The target is an antibiotic biosynthesis monooxygenase from Actinomycetota.

Target sequence: MIIVLGEATAAGSTLDELIAASLAHVRRSRTEPGCLSHDVARDPENPNRLLFTERWADRADLERHFEVPASREFVATVRRCCGDQFAIATYATGDD

Starting nanobody, numbered sequentially along the chain: EVKLVESGGGLVQPGGSLRLSCAASGSLSSFNIVGWYRQTPGKQRDLVADIILYSLIDYGDSVKGRFTISRDNTKNTVYLQMNSLKPEDTAVYYCYGKVNPDNGYWGQGTQVTVSS

Predicted starting complex, target first:
């Protein structure tokens, strides 16, 4: 299983656009093969910051997710709304 | 501490090629985002290319199809292959890398000049 942690901080004027795009992105992503969960929340300590938590069955499913045109459009929206104020990391779960 | 050091800039004729390199002094594998920006005098830095999570590659519209970004974690190096260079590509090219939004690193820049 691959865990994805993401964060994006909008300018005050772009926050509503980021929220709308993020909701559309997570809802669409949940329909993809291998998506186990995909969620977005607002940071209660910084209301312009959104936090993403994702679980993918394997890395191949996650890589296919990045190739979806709508996923690429979402990244473009994040860049427009946030500039360089975004980050993402992946973690493979260990063998149990 | 991580430092990013660019190399490979220089003077080239239109239609020529250059390969830029960005050497990381620490482990490049810790960067979830690596890439290149460029800046002309009096303008903002523009995205040239970046790689997110080893696989999500994006290019600025004006360089798409001509430039190729790559990373080699075993050599701690990010590359930018620039083909079919135009006078409009003249700029200072900056390497960057990011671990998180608050922990980003910039190189010192390397000049690329495309002149007939």
């Amino acid at each position: 299983m691959i865990i994805v942690l993401g964060e994006a901080t909008a300018a005050g004027s772009t926050l509503d656009e980021l929220i709308a795009a993020s909701l559309a992105h997570v809802r669409r992503s949940r329909t993809e093969p291998g998506c186990l969960s995909h969620d977005v929340a607002r940071d209660p300590e910084n209301p312009n910051r959104l936090l993403f938590t994702e679980r993918w069955a394997d890395r191949a499913d996650l890589e296919r997710h990045f190739e979806v045109p709508a996923s690429r459009e979402f990244v473009a929206t994040v860049r427009r709304c946030c500039g360089d104020q975004f980050a993402i990391a992946t973690y493979a779960t260990g063998d149990d | 501490e991580v430092k990013l050091v660019e190399s490979g800039g220089g003077l080239v004729q239109p239609g020529g090629s250059l390969r830029l390199s960005c050497a990381a002094s620490g482990s490049l594998s810790s960067f979830n985002i690596v890439g290149w920006y460029r800046q002309t005098p009096g303008k903002q830095r523009d995205l040239v290319a970046d790689i997110i999570l080893y696989s999500l590659i994006d290019y600025g519209d004006s360089v798409k199809g001509r430039f190729t970004i790559s990373r080699d974690n075993t050599k701690n190096t990010v590359y930018l292959q620039m083909n079919s260079l135009k006078p409009e590509d003249t700029a200072v090219y900056y390497c960057y890398g990011k671990v998180n939004p608050d922990n980003g690193y910039w190189g010192q820049g390397t000049q690329v000049t495309v002149s007939s």

Every structure and outcome here is a computed prediction, with no measurement of binding behind it.

What happens when the binder takes L53F and D58V together? In its CDR2 loop, Leu53 rests against the target's Phe66, Ile88 and Thr90, while Asp58 forms a salt bridge with the target's Arg79.

Prediction: The variant ranks worse than the start and has no reliable binding pose. Valine cannot keep the salt bridge, and phenylalanine may crowd leucine's site, but either swap could be responsible. The starting design remains the running best.

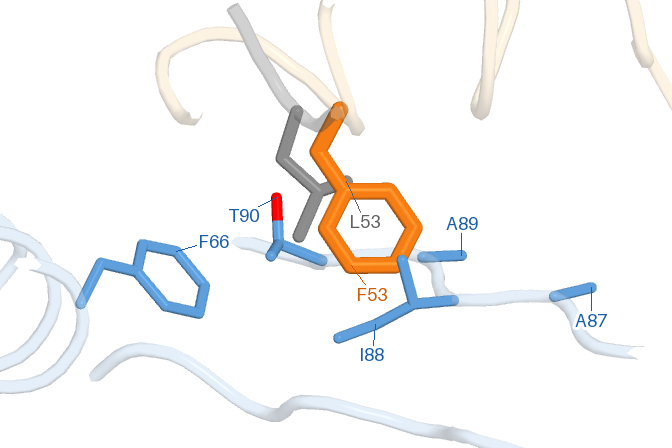
L53F, with the variant laid onto the earlier pose near target Phe66, Ile88 and Thr90; the old side chain is gray, the new one orange and the target's residues blue. These views use one predicted model apiece and draw its polar contacts as dashes; only those that persist from model to model count as bonds in the text.

How does CDR2 respond to Y54F and L56F? Tyr54 has no lasting contact with the target, and Leu56 lies against the target's helical residues Phe66, Arg72 and Val75.

Prediction: The pair is predicted to strengthen binding, and both swaps enter the running best. Phe54 now meets the target's Arg59, Leu62 and Glu63, while Phe56 keeps leucine's partners. Losing a hydroxyl may let one ring settle against the helix, and the other ring may cover more nonpolar surface, though their contributions cannot be separated.

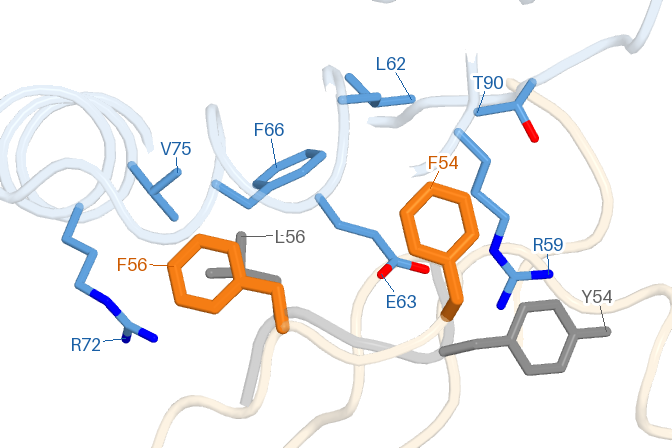
Y54F and L56F beside target Arg59, Leu62, Glu63, Phe66, Arg72 and Val75.

What about I52V with N100T? Ile52 in CDR2 leans on the target's Phe86, and Asn100 in CDR3 only grazes its Ala87.

Prediction: This variant is less likely to bind, by the model, and neither swap is kept. Its placement on the target is uncertain. Valine is a carbon shorter than isoleucine and might leave a gap beside Phe86, but that swap is not tested alone.

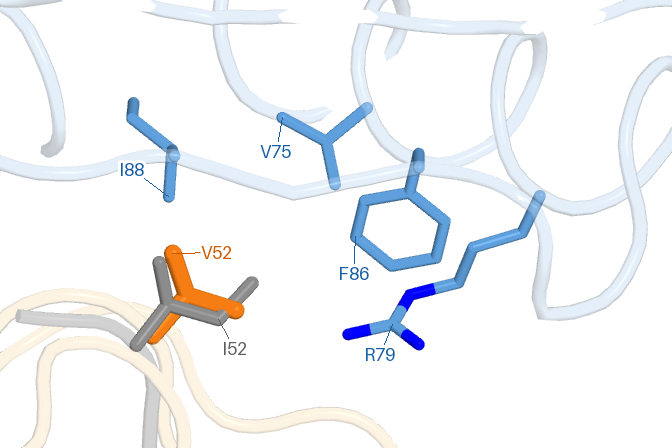
I52V near target Val75, Arg79, Phe86 and Ile88.

Suppose the swaps are I33P and D58E? Ile33 in CDR1 touches Phe86 and Ile88 on a target strand, and Asp58 pairs with the target's Arg79.

Prediction: The variant ranks worse and is set aside. Pro33 retains only Phe86, while Glu58 keeps the salt bridge. The binder's Asn32 gains a backbone hydrogen bond to Ile88 and its Asp102 a salt bridge to Arg49, but Asn32 loses Ala89 and Pro101 loses Ala87. The thinner packing along the strand may outweigh the new polar contacts.

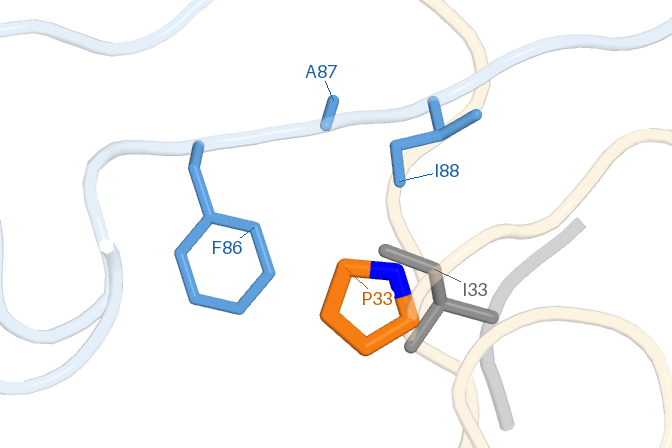
I33P beside target Phe86, Ala87 and Ile88.

Where do N32D and I57Y lead? Asn32 in CDR1 sits against the target's Ile88 and Ala89, and Ile57 in CDR2 just brushes its Arg72.

Prediction: A much weaker binder is expected, with no dependable pose, so both swaps are dropped. Placing a charge beside nonpolar strand residues could be costly, as could the bulk of tyrosine.

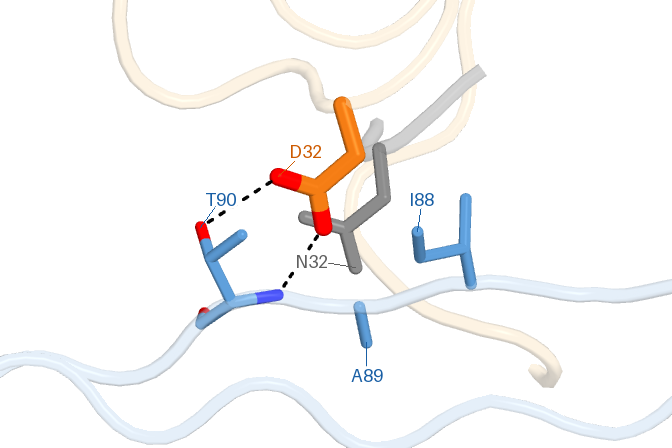
N32D near target Ile88, Ala89 and Thr90.

What if CDR3 takes V99I, N100T and P101V? Val99 makes no steady contact, Asn100 skims the target's Ala87, and Pro101 rests on its Glu7 and Ala87.

Prediction: The variant ranks better and becomes the running best, with all three swaps. Each new residue has the same partners, or lack of them, as before, so contacts do not explain the gain. These beta-branched side chains may favor an extended loop that suits the target's strands. Since N100T helps make up this variant too, suspicion for the earlier setback shifts toward I52V.

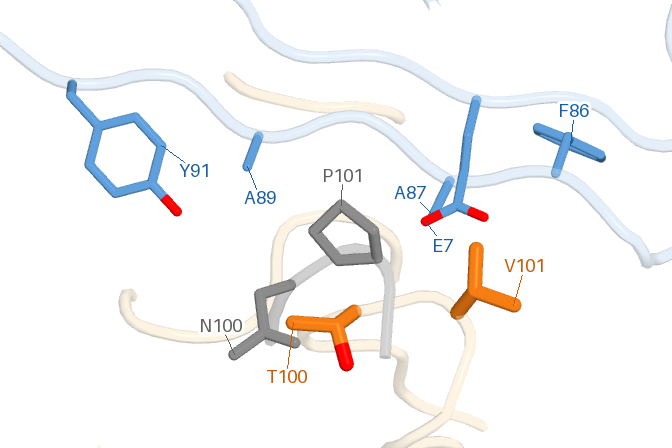
P101V and N100T near target Glu7, Phe86, Ala87, Ala89 and Tyr91.

How do L53Y, F56V and V101M fare? Leu53 touches the target's Phe66, Ile88, Ala89 and Thr90; Phe56 covers its Phe66, Arg72 and Val75; and Val101 meets its Glu7 and Ala87.

Prediction: Together they are predicted to impair binding severely, and none is kept. No convincing pose emerges. A ring at binder position 53 again accompanies a loss, perhaps through crowding, but shrinking Phe56 or lengthening Val101 could matter as much.

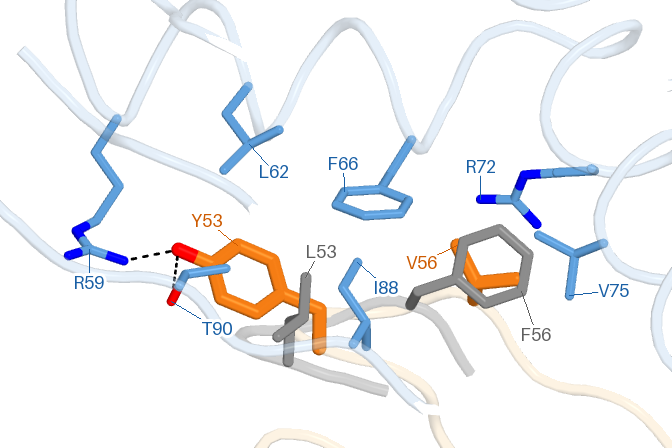
L53Y and F56V among target Phe66, Arg72, Val75, Ile88 and Thr90.

What comes of N32I, D50Q and V101A? Asn32 lies on the target's Ile88 and Ala89, Asp50 in CDR2 forms a salt bridge to its Arg79, and Val101 contacts its Glu7 and Ala87.

Prediction: The variant ranks far worse, cannot be placed with confidence, and is discarded. Glutamine removes a charge facing Arg79 and alanine offers less packing surface, so there are several plausible causes.

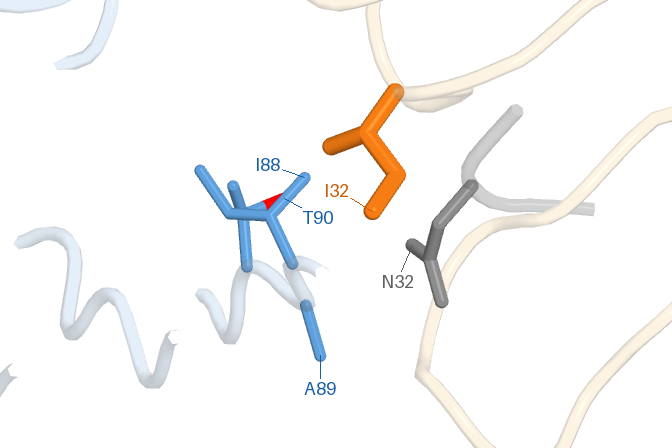
N32I beside target Ile88, Ala89 and Thr90.

And if those positions take N32M, D50E and V101N instead? The outgoing residues are again Asn32 on the target's Ile88 and Ala89, Asp50 on its Arg79, and Val101 on its Glu7 and Ala87.

Prediction: Binding is far less likely, by the model, and the pose is again unresolved. Keeping a negative charge at binder position 50 is not enough in this combination. Aspartate's shorter reach may matter, or the other swaps may disturb the strand contacts. The running best stands.

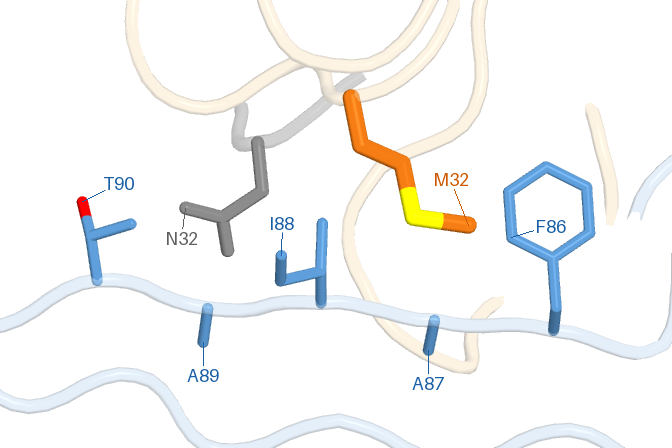
N32M along the target strand from Phe86 to Thr90.

What follows from D50S, I52T and T100R? Asp50 pairs with the target's Arg79, Ile52 now lightly touches its Val75, Arg79, Phe86 and Ile88, and Thr100 grazes its Ala87.

Prediction: These swaps are predicted to weaken binding greatly and are not carried forward. There is no trustworthy pose to inspect. Serine gives up the salt bridge and threonine brings a hydroxyl into largely nonpolar surroundings, either of which might contribute.

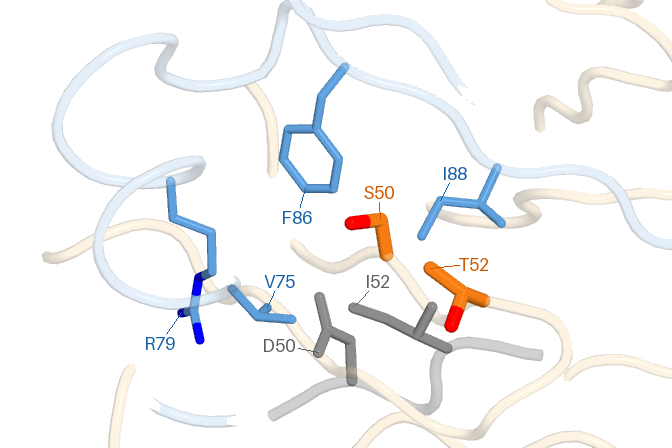
I52T and D50S near target Val75, Arg79, Phe86 and Ile88.

What does I57K do alone? In the running best, Ile57 hydrogen-bonds through its backbone to the target's Arg72.

Prediction: The ranking is essentially unchanged, and Ile57 stays. Lys57 makes the same bond, which probably explains the tolerance, since a backbone contact needs no particular side chain.

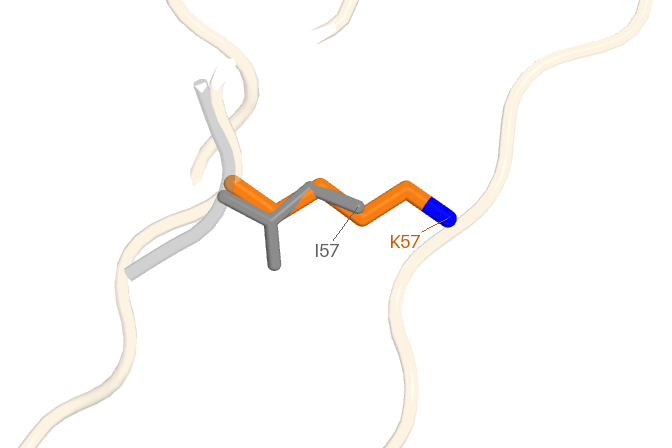
I57K, with no target residue close enough to be drawn.

How about N32E by itself, replacing the asparagine that lies against the target's Ile88 and Ala89?

Prediction: The variant is expected to be a weaker binder, so Asn32 stays. Yet Glu32 keeps those partners and adds a salt bridge to the target's Arg59 and a hydrogen bond to its Thr90. Other binder residues gain contacts too, although the framework's Leu47 loses Arg79. The contacts give no clear explanation; stripping water from the carboxylate may cost more than the new bonds repay.

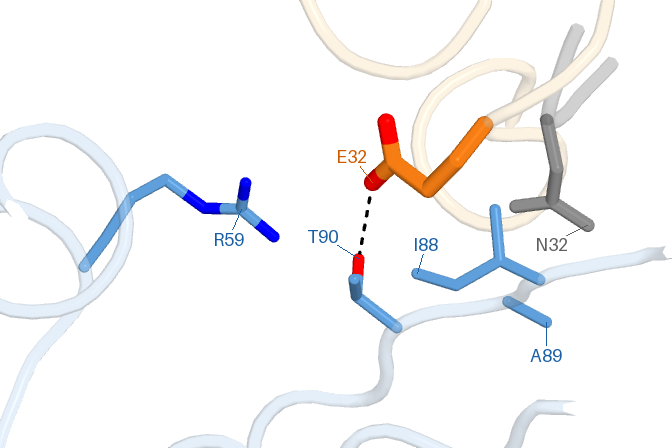
N32E near target Arg59, Ile88, Ala89 and Thr90.

What is the effect of L53T, where leucine spans the target's Phe66, Ile88, Ala89 and Thr90?

Prediction: It ranks about level with the running best, which keeps Leu53. Thr53 holds only Ile88 and Thr90, but the binder's Phe54 picks up Phe66, and its Val101 reaches Gln85 and Phe86. Those adjustments may make up for the smaller side chain.

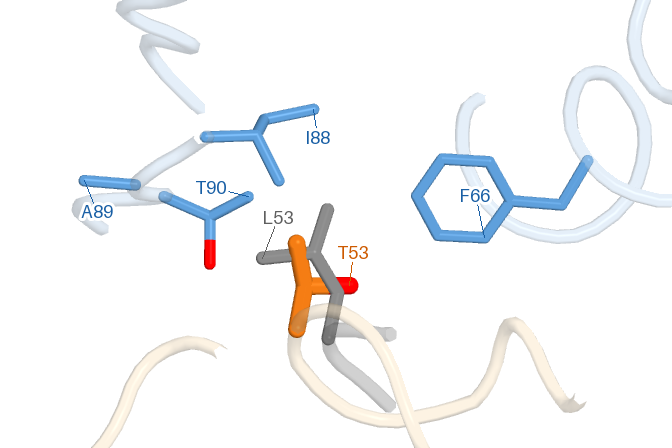
L53T beside target Phe66, Ile88, Ala89 and Thr90.

What about F54T, at the ring resting on the target's Arg59, Leu62 and Glu63?

Prediction: Predicted binding hardly moves, and Phe54 is retained. Thr54 only brushes Glu63, while the binder's Val101 gains Phe86. The ring's contacts therefore look dispensable, hinting that the earlier gain owed more to L56F or to removing tyrosine.

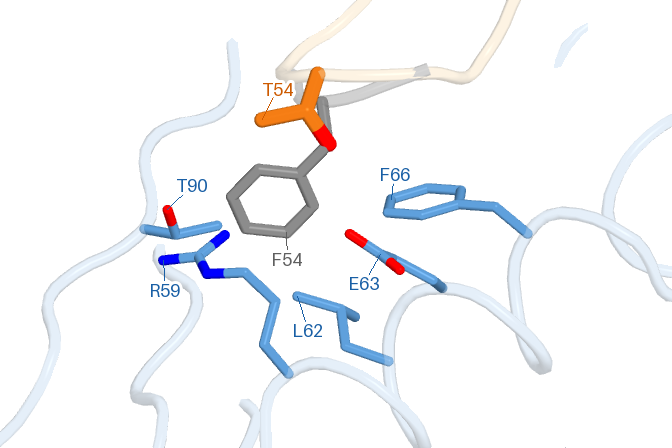
F54T near target Arg59, Leu62, Glu63 and Phe66.

Where do I33V and V101A leave the design? Ile33 presses on the target's Phe86, and Val101 on its Glu7 and Ala87.

Prediction: The variant ranks worse and is not adopted. Val33 loses Phe86 and only skims Ile88, Ala101 keeps just Glu7, and the binder's Lys98 loses its hydrogen bond to the backbone of Asp84. Shortening both side chains seems to loosen the fit along the strand.

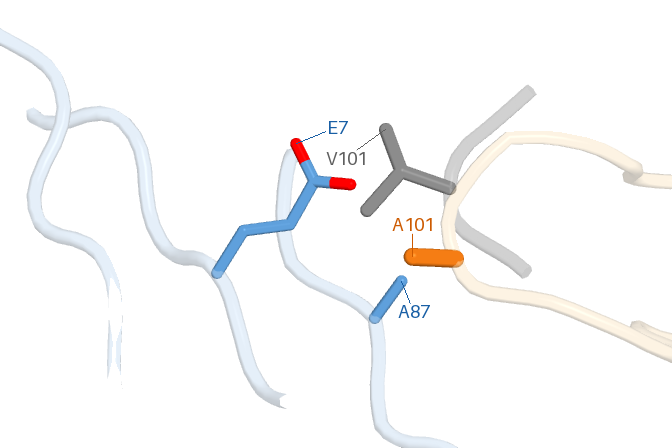
V101A beside target Glu7 and Ala87, with the old binder laid onto the new pose.

What happens with K98E? Lys98 in CDR3 hydrogen-bonds to the target's backbone at Asp84 and Phe86.

Prediction: This one swap is predicted to impair binding sharply, leaving no credible pose, and Lys98 stays. Lysine's amino group can donate hydrogen bonds to backbone carbonyls. Glutamate cannot, and it may also be repelled by Asp84.

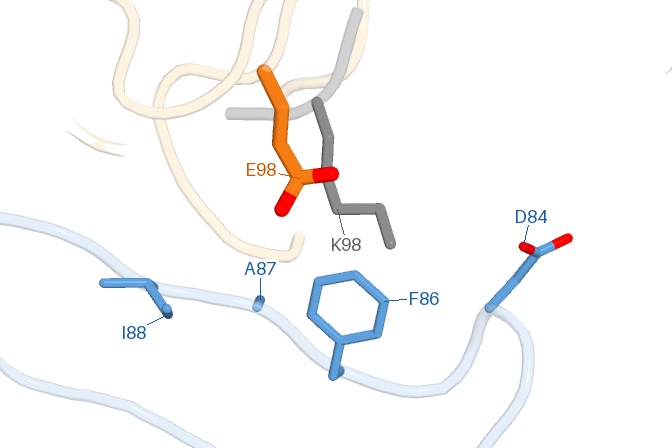
K98E near target Asp84, Phe86, Ala87 and Ile88.

How do I33L, F54L and K98G work together? Ile33 touches the target's Phe86, Phe54 its Arg59, Leu62 and Glu63, and Lys98 its backbone at Asp84 and Phe86.

Prediction: The variant ranks far worse, lacks a settled pose, and is dropped. Since position 54 tolerates threonine and K98E alone is so damaging, losing the lysine is the likeliest cause, though I33L may add to it.

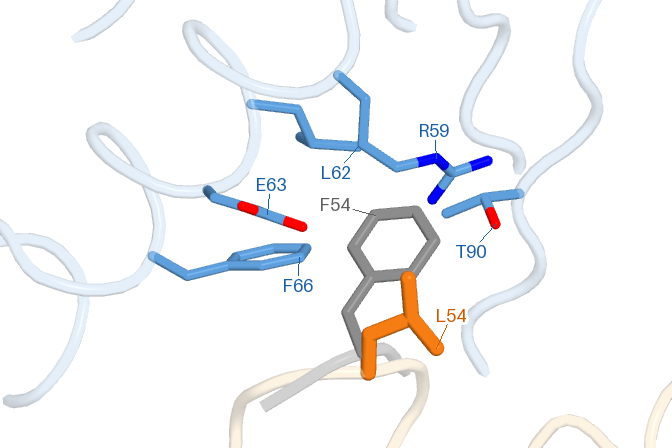
F54L near target Arg59, Leu62, Glu63 and Phe66.

What does G104V do, at a CDR3 glycine with no steady target contact?

Prediction: A stronger binder is expected, and this variant becomes the running best. Val104 makes no steady contact either, but the binder's Val101 now also reaches the target's Gln85 and Phe86. Replacing flexible glycine may steady the loop. Those extra contacts also appear with L53T without a gain, so they are unlikely to be the whole explanation.

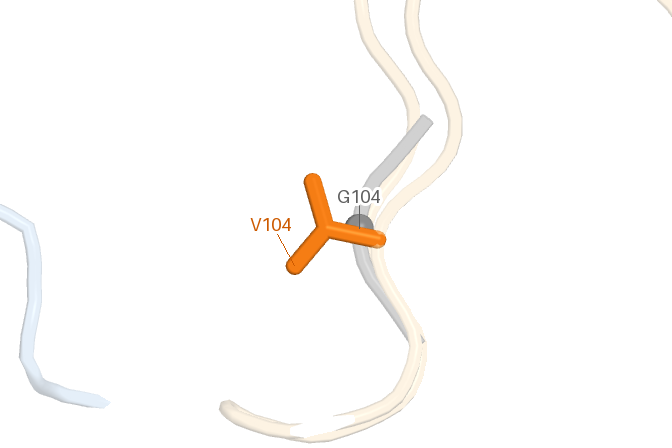
G104V, with no target residue near enough to be shown.

The overall best design carries Y54F, L56F, V99I, N100T, P101V and G104V. It ranks far better than the start, and its interface is predicted with confidence.

Its sequence: EVKLVESGGGLVQPGGSLRLSCAASGSLSSFNIVGWYRQTPGKQRDLVADIILFSFIDYGDSVKGRFTISRDNTKNTVYLQMNSLKPEDTAVYYCYGKITVDNVYWGQGTQVTVSS

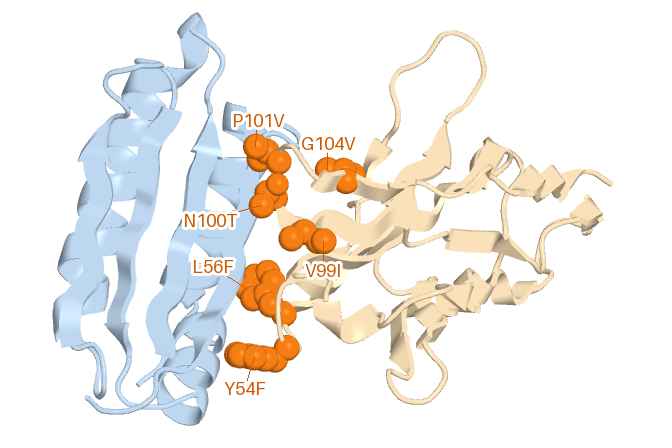
The whole final complex, with the target pale blue, the binder pale orange and the side chains that differ from the start as orange spheres.

What does this target want from a binder? The predictions favor nonpolar cover over its helices and neighboring strand, held by a few polar anchors. The clearest anchor is the binder's Lys98, donating hydrogen bonds to the target backbone at Asp84 and Phe86. The binder's Asp50 and Asp58 pair with the target's Arg79 and look worth keeping, although neither is changed alone.

For packing, the predictions favor the binder's Phe56 over Phe66, Arg72 and Val75, and a modest side chain such as leucine or threonine at position 53 against Ile88 and Thr90. Along the target's strand they favor the binder's Asn32, Ile33 and Val101, with Ile52 nearby and Val104 possibly bracing CDR3. Binder positions 54 and 57 have some latitude, accepting threonine and lysine respectively.

The predictions most clearly disfavor glutamate at binder position 98 or 32, even though Glu32 adds contacts. More tentatively, because these swaps come in combinations, they argue against rings at 53, shorter side chains at 33, 52, 56 or 101, and disturbing the aspartates that face the target's Arg79.